Student: The target is a protein phosphatase from Phytophthora: MGEQFELNIQEGDVIVLGTDGLFDNLFPKQITSLLDTVLPSSSELDQHSMEKVASCIAHTAHKAAKGTKTKTPFALAAQEAGYEYLGGKMDDITVITSLVTATEK

The starting nanobody, numbered sequentially, is: QVQLQESGGGLVQAGGSLRLSCAASGRTDDLIFMGWFRQAPGKEREFVAAIILLSGKTYDADSVKGRFAISRDNAKNTVYLQMNSLKPEDTAVYYCAAGEVYPGPGNSEEYDYWGQGTQVTVSS

A model of the two together, with the target as the first chain:
């Protein structure tokens, strides 16, 4: 069953959705650092920038997934469970990015 | 899948200027950044400059700061390296590079595509 929760969001926030292939291979801090580096200032954000950064996140996750020595969330979780594992986890990777905008009256 | 073609290299006197160009072709829609590296005989390849294509943010190596400037023309899928106040120490093969993955801009291992290189020779 899926978990349900509520989040407070603000205009200008960027929402990143992805399959397990994303979050098993990139830590949240890596994703936020990527967003801060790649995207232009908030006033210039548009659909094109969202598409570009989603592609960049997906390619970055895929590179991590192919790595055999990369520290990843999957490798860390496996180590915490008692396995000797390093590197990424190959899985399907889908990334969707969305810009929160105002629909004011 | 992406091909990079450098141009603009050649022989120039010290104090002179050159402008290098790198045109990207093929499946360029996924490129995130482009940059320049150089390699002099007997030395390791070193980072020169990079630009994030979407934002326009630039990065320069300390050795060229204030003398070289990287710029882009996204409509032409081309980046430029304007090299001013050239010194004999700038003599090297200059390589264009591009990547689809989030990088450290100075790390050559983060670049997915490389050009053939263009020779720049600065005479005294």
């Amino acid at each position: 069953m899926g978990e349900q929760f509520e989040l407070n969001i603000q205009e200008g926030d960027v929402i990143v959705l992805g399959t397990d292939g994303l979050f098993d291979n990139l830590f949240p801090k890596q994703i936020t650092s990527l967003l801060d580096t790649v995207l232009p200032s908030s006033s210039e954000l548009d659909q094109h920038s969202m598409e570009k950064v989603a592609s960049c996140i997906a390619h970055t996750a895929h590179k991590a997934a192919k790595g055999t020595k990369t520290k990843t969330p999957f490798a860390l979780a496996a180590q915490e469970a008692g396995y000797e594992y390093l590197g990424g986890k190959m899985d399907d990777i889908t990334v969707i990015t969305s810009l929160v905008t105002a629909t004011e009256k | 899948q992406v091909q990079l073609q450098e141009s603009g290299g050649g022989l120039v006197q010290a104090g002179g200027s050159l402008r290098l160009s790198c045109a990207a072709s093929g499946r360029t829609d996924d490129l995130i950044f482009m940059g320049w590296f150089r390699q002099a005989p007997g030395k390791e390849r070193e980072f020169v400059a990079a630009i994030i294509l979407l934002s326009g943010k630039t990065y320069d190596a300390d050795s060229v700061k204030g003398r070289f400037a990287i710029s882009r023309d996204n409509a032409k899928n081309t980046v430029y390296l304007q090299m001013n106040s050239l010194k004999p120490e700038d003599t090297a093969v200059y390589y264009c590079a591009a990547g689809e993955v989030y990088p450290g801009p100075g790390n050559s291992e983060e670049y997915d595509y490389w050009g053939q290189g263009t020779q720049v020779t600065v005479s005294s």

Tutor: All structures and outcomes here are computed predictions, not measurements.

Student: The binder's Ser55, in CDR2, rests against the target's Pro40. Should S55A go into affinity maturation?

Tutor: It's optional; predicted binding is about the same, so the starting design remains the incumbent. Alanine only grazes the target's Thr37 through Pro40, and the serine hydroxyl seems dispensable here.

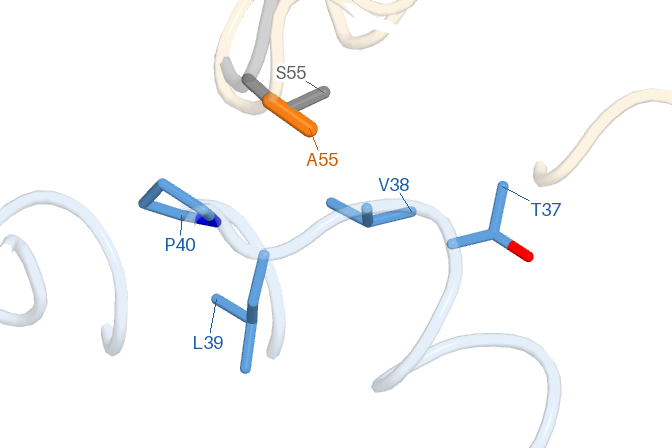
S55A beside target residues Thr37 to Pro40, with the old side chain gray, the new one orange and the target blue. Each close-up shows one of several predicted models, with close polar atoms joined by dashes; the text goes by what most predictions agree on, which may be fewer bonds.

Student: In CDR1, Asp29 makes a backbone hydrogen bond to the target's Lys52; in CDR3, Glu100 lies against its His59. Is binding gained or reduced with D29F and E100L?

Tutor: Gained, in the prediction, and this variant becomes the incumbent. Phe29 keeps the bond and adds packing against the target's His48, Glu51 and Lys52, while Leu100 still meets His59. Burying nonpolar side chains in place of acids may help, though neither mutation can take sole credit.

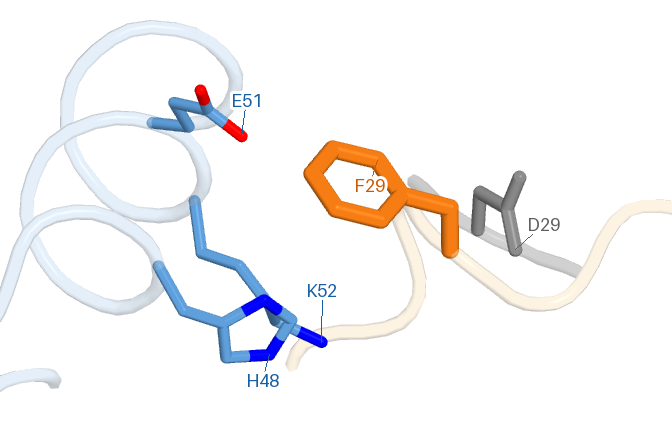
D29F with the target's His48, Glu51 and Lys52.

Student: Given those contacts of the Phe29 ring, is F29M worth pursuing?

Tutor: No, it is predicted to bind worse. Methionine keeps only the backbone bond to the target's Lys52. Its flexible chain probably settles less readily on this helix, so hydrophobicity alone isn't enough.

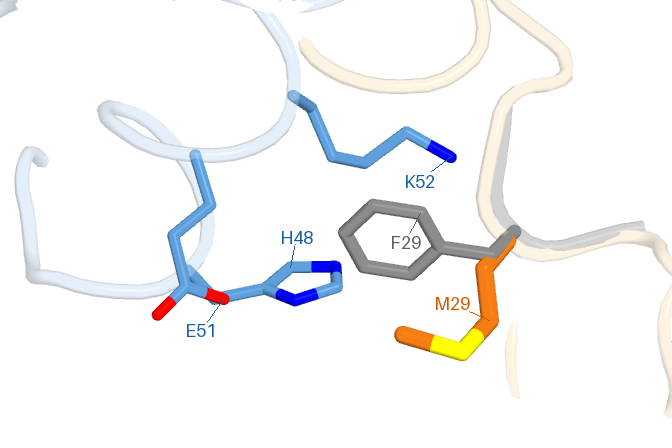
F29M with the target's His48, Glu51 and Lys52.

Student: Leu54, in CDR2, touches the target's Pro40, Ser49 and Lys52, and Leu100 touches its His59. Do L54A and L100I strengthen or weaken the complex?

Tutor: They weaken the modelled complex greatly, leaving no reliable placement for the binder. Alanine may leave a gap, or isoleucine's branching may disturb CDR3, but there are no contacts to judge by.

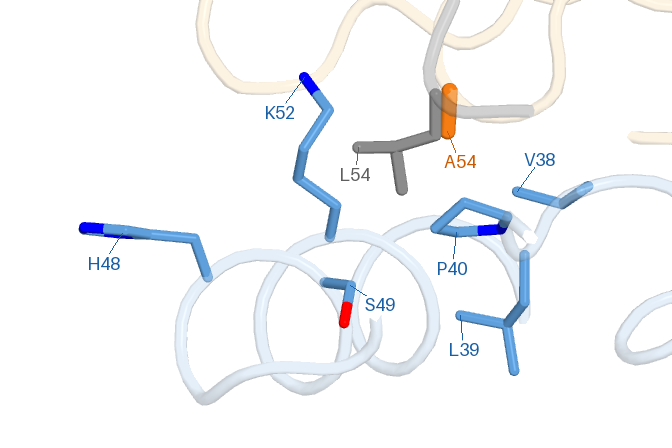
L54A amid the target's Val38, Pro40, Ser49 and Lys52.

Student: Back to the binder's Ser55, against the target's Pro40. Does S55D hurt binding?

Tutor: Yes, predicted binding suffers badly, with no trustworthy pose. Since alanine is tolerated, the likely trouble is a larger, charged group beside nonpolar side chains and backbone carbonyls.

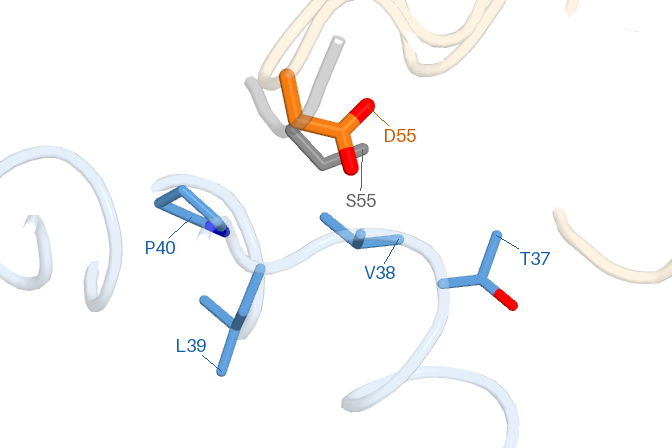
S55D beside target residues Thr37 to Pro40.

Student: Val101, in CDR3, sits on the target's His59 and Thr60. If I introduce V101A, does binding go down?

Tutor: No, the prediction goes up, making this the incumbent. Alanine keeps both contacts and also reaches the target's Lys63, while the binder's Glu110 trades its salt bridge to that lysine for a backbone hydrogen bond. Removing valine's branch may let the loop seat better.

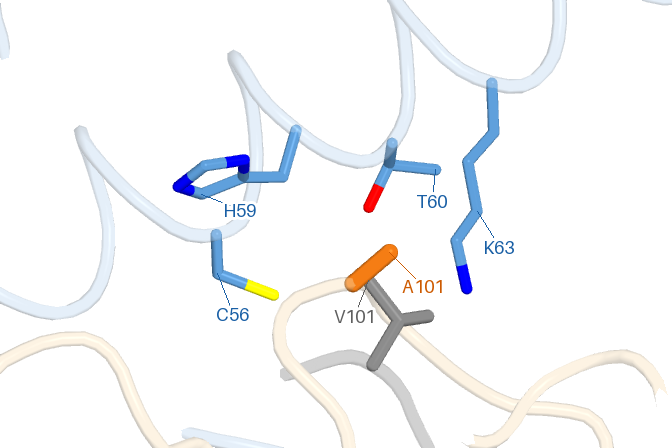
V101A with the target's His59, Thr60 and Lys63.

Student: Ile52, in CDR2, touches the target's Thr37 and Val38. Tyr102, in CDR3, hydrogen-bonds to its Ser33, Thr37 and Thr60 and lies against Leu34. Should I52R and Y102V go into maturation?

Tutor: No; they are predicted to undermine binding severely. Arg52 loses the target's Val38, and Val102 merely brushes the surface, without tyrosine's hydrogen bonds. A charge near a nonpolar patch and a missing ring could each be costly.

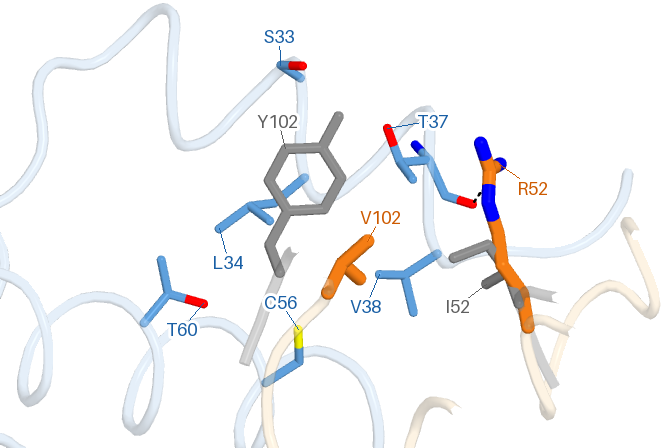
Y102V and I52R with the target's Ser33, Leu34, Thr37, Val38 and Thr60.

Student: Phe29 covers the target's His48, Glu51 and Lys52, and Ala101 meets its His59, Thr60 and Lys63. Is binding gained or reduced with F29W and A101Q?

Tutor: Neither; the prediction is about level, and the incumbent stays. Trp29 keeps the backbone bond but packs against the target's Ser55 instead. Gln101 retains alanine's contacts, suggesting room for a longer side chain, although opposing effects could be cancelling.

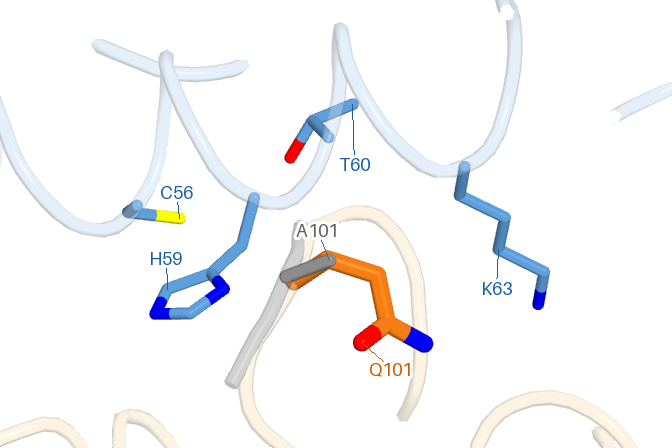
A101Q with the target's His59, Thr60 and Lys63.

Student: Phe29 has those same contacts, and neighbouring Asp30 hydrogen-bonds to the target's Ser55. Is F29I with D30S worth pursuing?

Tutor: Yes, it is expected to bind better and becomes the incumbent. Ile29 keeps the packing and backbone bond at the target's Lys52, while Ser30 makes little contact. The binder's Thr28 gains a backbone bond to Lys52, and its Pro103 settles onto Thr37 and Val38. Some hydrogen bonds disappear, so the benefit may lie in how the loops sit overall.

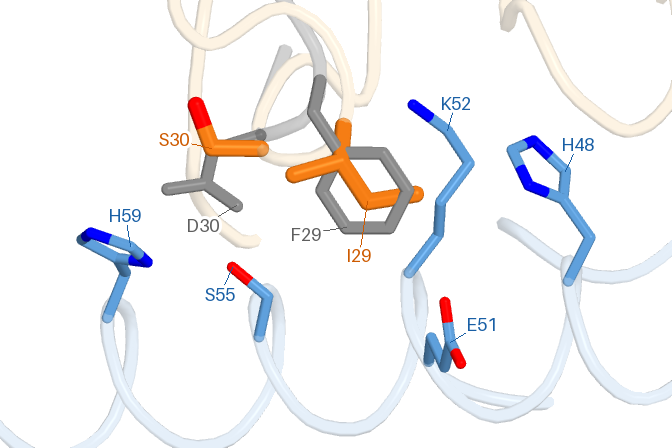
F29I and D30S with the target's His48, Glu51, Lys52, Ser55 and His59.

Student: Arg27, in CDR1, has no lasting target contact, while Leu54 now touches the target's Val38, Ser49 and Lys52. Do R27E and L54V strengthen or weaken the complex?

Tutor: They weaken it sharply in the prediction. Glu27 also stays clear, and Val54 exchanges the target's Val38 for Pro40. Valine may be too short to fill leucine's place, but the charge reversal could matter too.

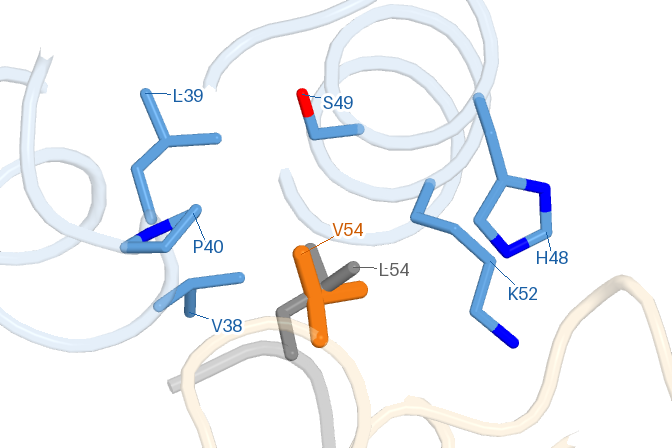
L54V amid the target's Val38, Pro40, Ser49 and Lys52.

Student: In CDR3, Leu100 rests on the target's His59, and Asp112 now forms a salt bridge with its Lys63. Do L100P and D112E hurt binding?

Tutor: Yes, the predicted loss is large. Pro100 still meets His59, but Glu112 loses the bridge, and the binder's Tyr102 leaves the target's Ser33 and Leu34. Proline's constrained backbone may distort the loop, though its effect isn't isolated.

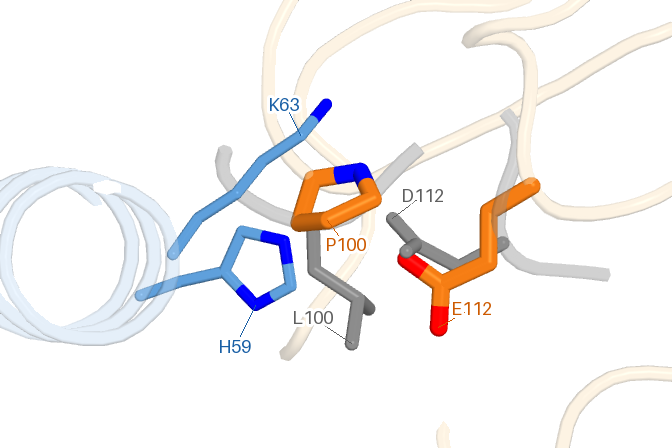
L100P and D112E with the target's His59 and Lys63.

Student: Leu31, in CDR1, makes a backbone bond to the target's Lys52, which Leu54 touches along with Val38 and Ser49. If I introduce L31M and L54F, does binding go down?

Tutor: Yes, it drops steeply in the prediction, and no dependable pose emerges. The ring might crowd the site, but I can't separate that from the methionine's effect.

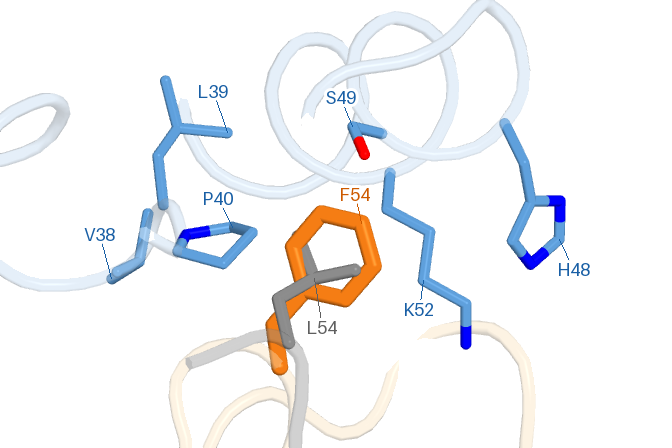
L54F amid the target's Val38, Pro40, Ser49 and Lys52.

Student: Should L54F go into maturation paired with D112W, which replaces the aspartate bridging to the target's Lys63?

Tutor: No; predicted binding is far poorer. Phe54 keeps leucine's contacts and adds the target's Leu39, but Trp112 hardly reaches Lys63, and CDR1 loses several contacts with Lys52. The ring may push CDR1 aside, with the missing bridge another possible cost.

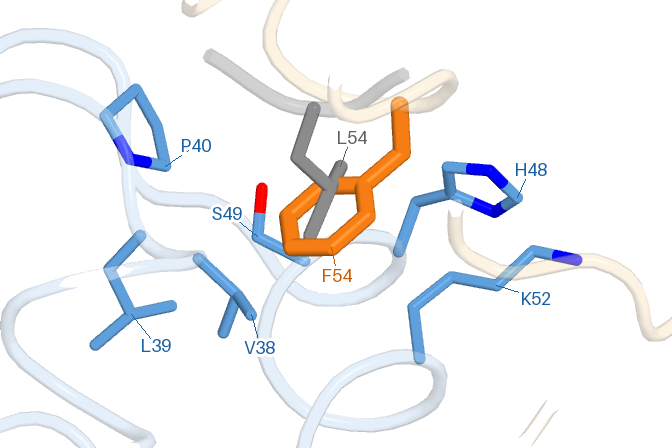
L54F with the target's Val38, Leu39, Ser49 and Lys52.

Student: Tyr102 hydrogen-bonds to the target's Ser33, packs against its Leu34 and Thr60, and makes a backbone bond to Thr60. Is binding gained or reduced with Y102H?

Tutor: Neither; modelled binding is much the same, so the incumbent stands. Histidine loses the Ser33 bond but keeps the rest. The ring's packing probably matters more than the hydroxyl.

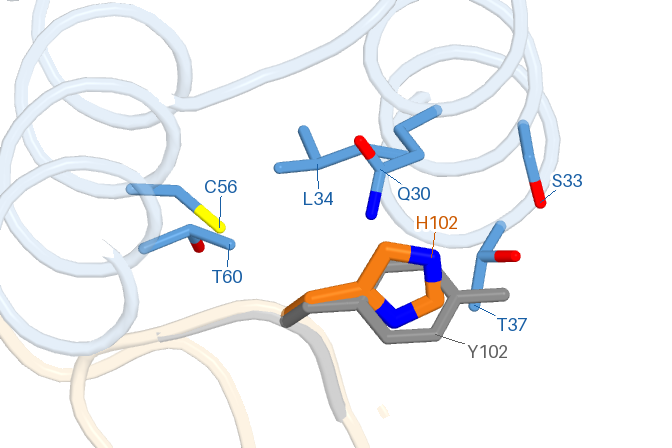
Y102H with the target's Ser33, Leu34, Thr37 and Thr60.

Student: Ile32, in CDR1, touches the target's Val38, Lys52 and Cys56, while the binder's Tyr59, in CDR2, skims Thr37. Is I32F with Y59K worth pursuing?

Tutor: No, it is predicted to bind much worse. Phe32 loses the target's Lys52, Lys59 finds no stable partner, and the binder's Ile52 comes off Val38. The ring may be too bulky for this spot between helices, although the lysine could contribute.

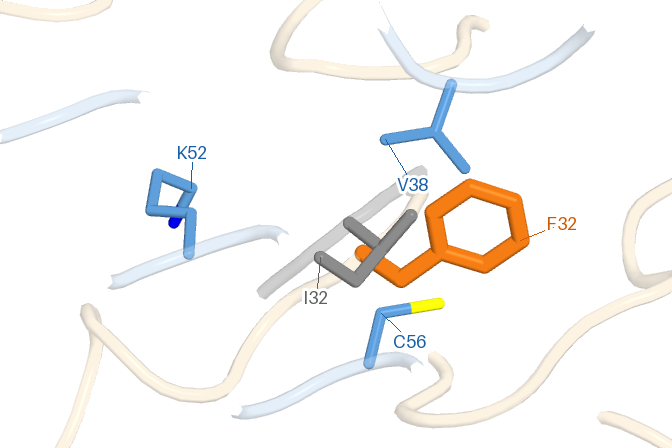
I32F with the target's Val38, Lys52 and Cys56.

Student: Pro103 lies on the target's Thr37 and Val38, and Asp112 pairs with its Lys63. Do P103Q and D112E strengthen or weaken the complex?

Tutor: They weaken the computed complex considerably. Gln103 loses steady contact, whereas Glu112 keeps the bridge this time. That points toward the loss of proline's packing and rigidity, without clearing the glutamate.

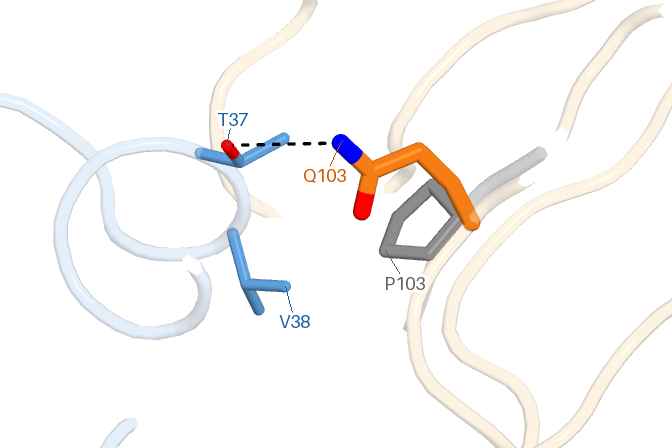
P103Q with the target's Thr37 and Val38.

Student: Ile29 has both packing and a backbone bond with the target's Lys52. Does I29D, restoring the original residue, hurt binding?

Tutor: Yes, it lowers predicted binding. The bond survives, but the packing goes, as does the backbone bond from the binder's Thr28. Aspartate forms no salt bridge, so this position seems better used for nonpolar contact with the lysine's chain.

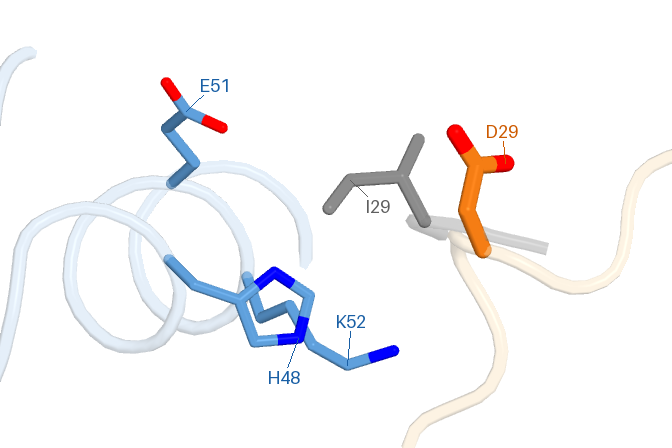
I29D with the target's His48, Glu51 and Lys52.

Student: Leu31 bonds through its backbone to the target's Lys52, and Leu54 touches its Val38, Ser49 and Lys52. If I introduce L31I and L54Q, does binding go down?

Tutor: Yes, the prediction drops. Ile31 keeps the bond, but Gln54 loses the target's Val38. A polar amide probably suits that neighbour less well than leucine does, though isoleucine may share the blame.

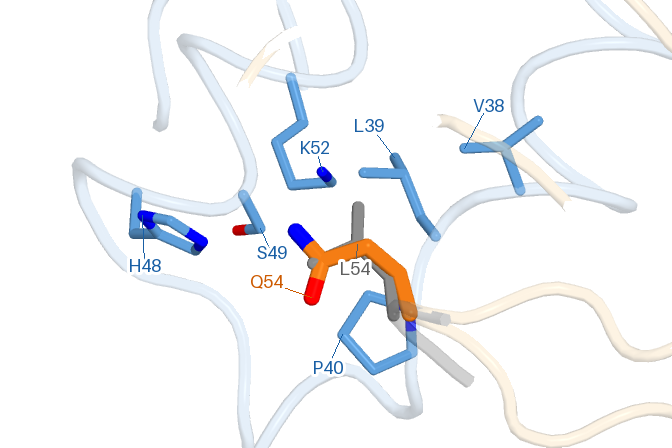
L54Q amid the target's Val38, Pro40, Ser49 and Lys52.

Student: Which design comes out best overall?

Tutor: The incumbent carrying D29I, D30S, E100L and V101A. It is predicted to bind far better than the start, with moderate confidence in its interface: QVQLQESGGGLVQAGGSLRLSCAASGRTISLIFMGWFRQAPGKEREFVAAIILLSGKTYDADSVKGRFAISRDNAKNTVYLQMNSLKPEDTAVYYCAAGLAYPGPGNSEEYDYWGQGTQVTVSS

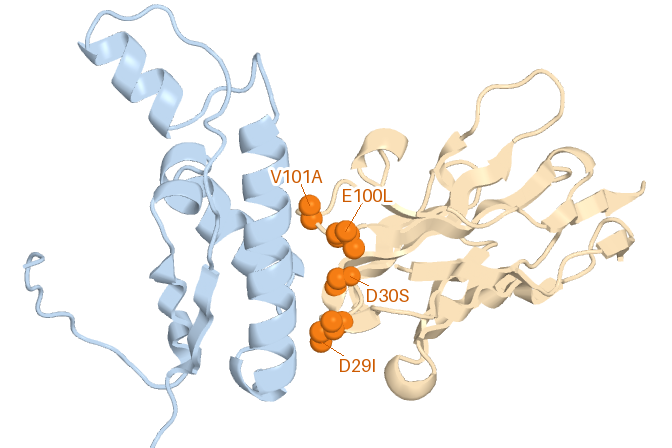
The whole final complex, with the target pale blue, the binder pale orange and side chains that differ from the start as orange spheres.

Student: What does this target want from a binder?

Tutor: The predictions favor snug, largely nonpolar contact with its helices. CDR1 holds the target's Lys52 through backbone bonds from Thr28, Ile29 and Leu31, and position 29 does best with a side chain that packs, such as isoleucine or phenylalanine. The binder's Ile32, Ile52, Leu54 and Pro103 surround the target's Val38. Every variant replacing one of them fares worse, though always with a second mutation present.

Along the target's His59, Thr60 and Lys63, the predictions favor the binder's Leu100, alanine over valine at 101, a tyrosine or histidine ring at 102, and Asp112 as a salt-bridge partner. They argue against aspartate at binder positions 29 and 55 and methionine at 29, and more tentatively against proline at 100 or added bulk or charge around the target's Val38.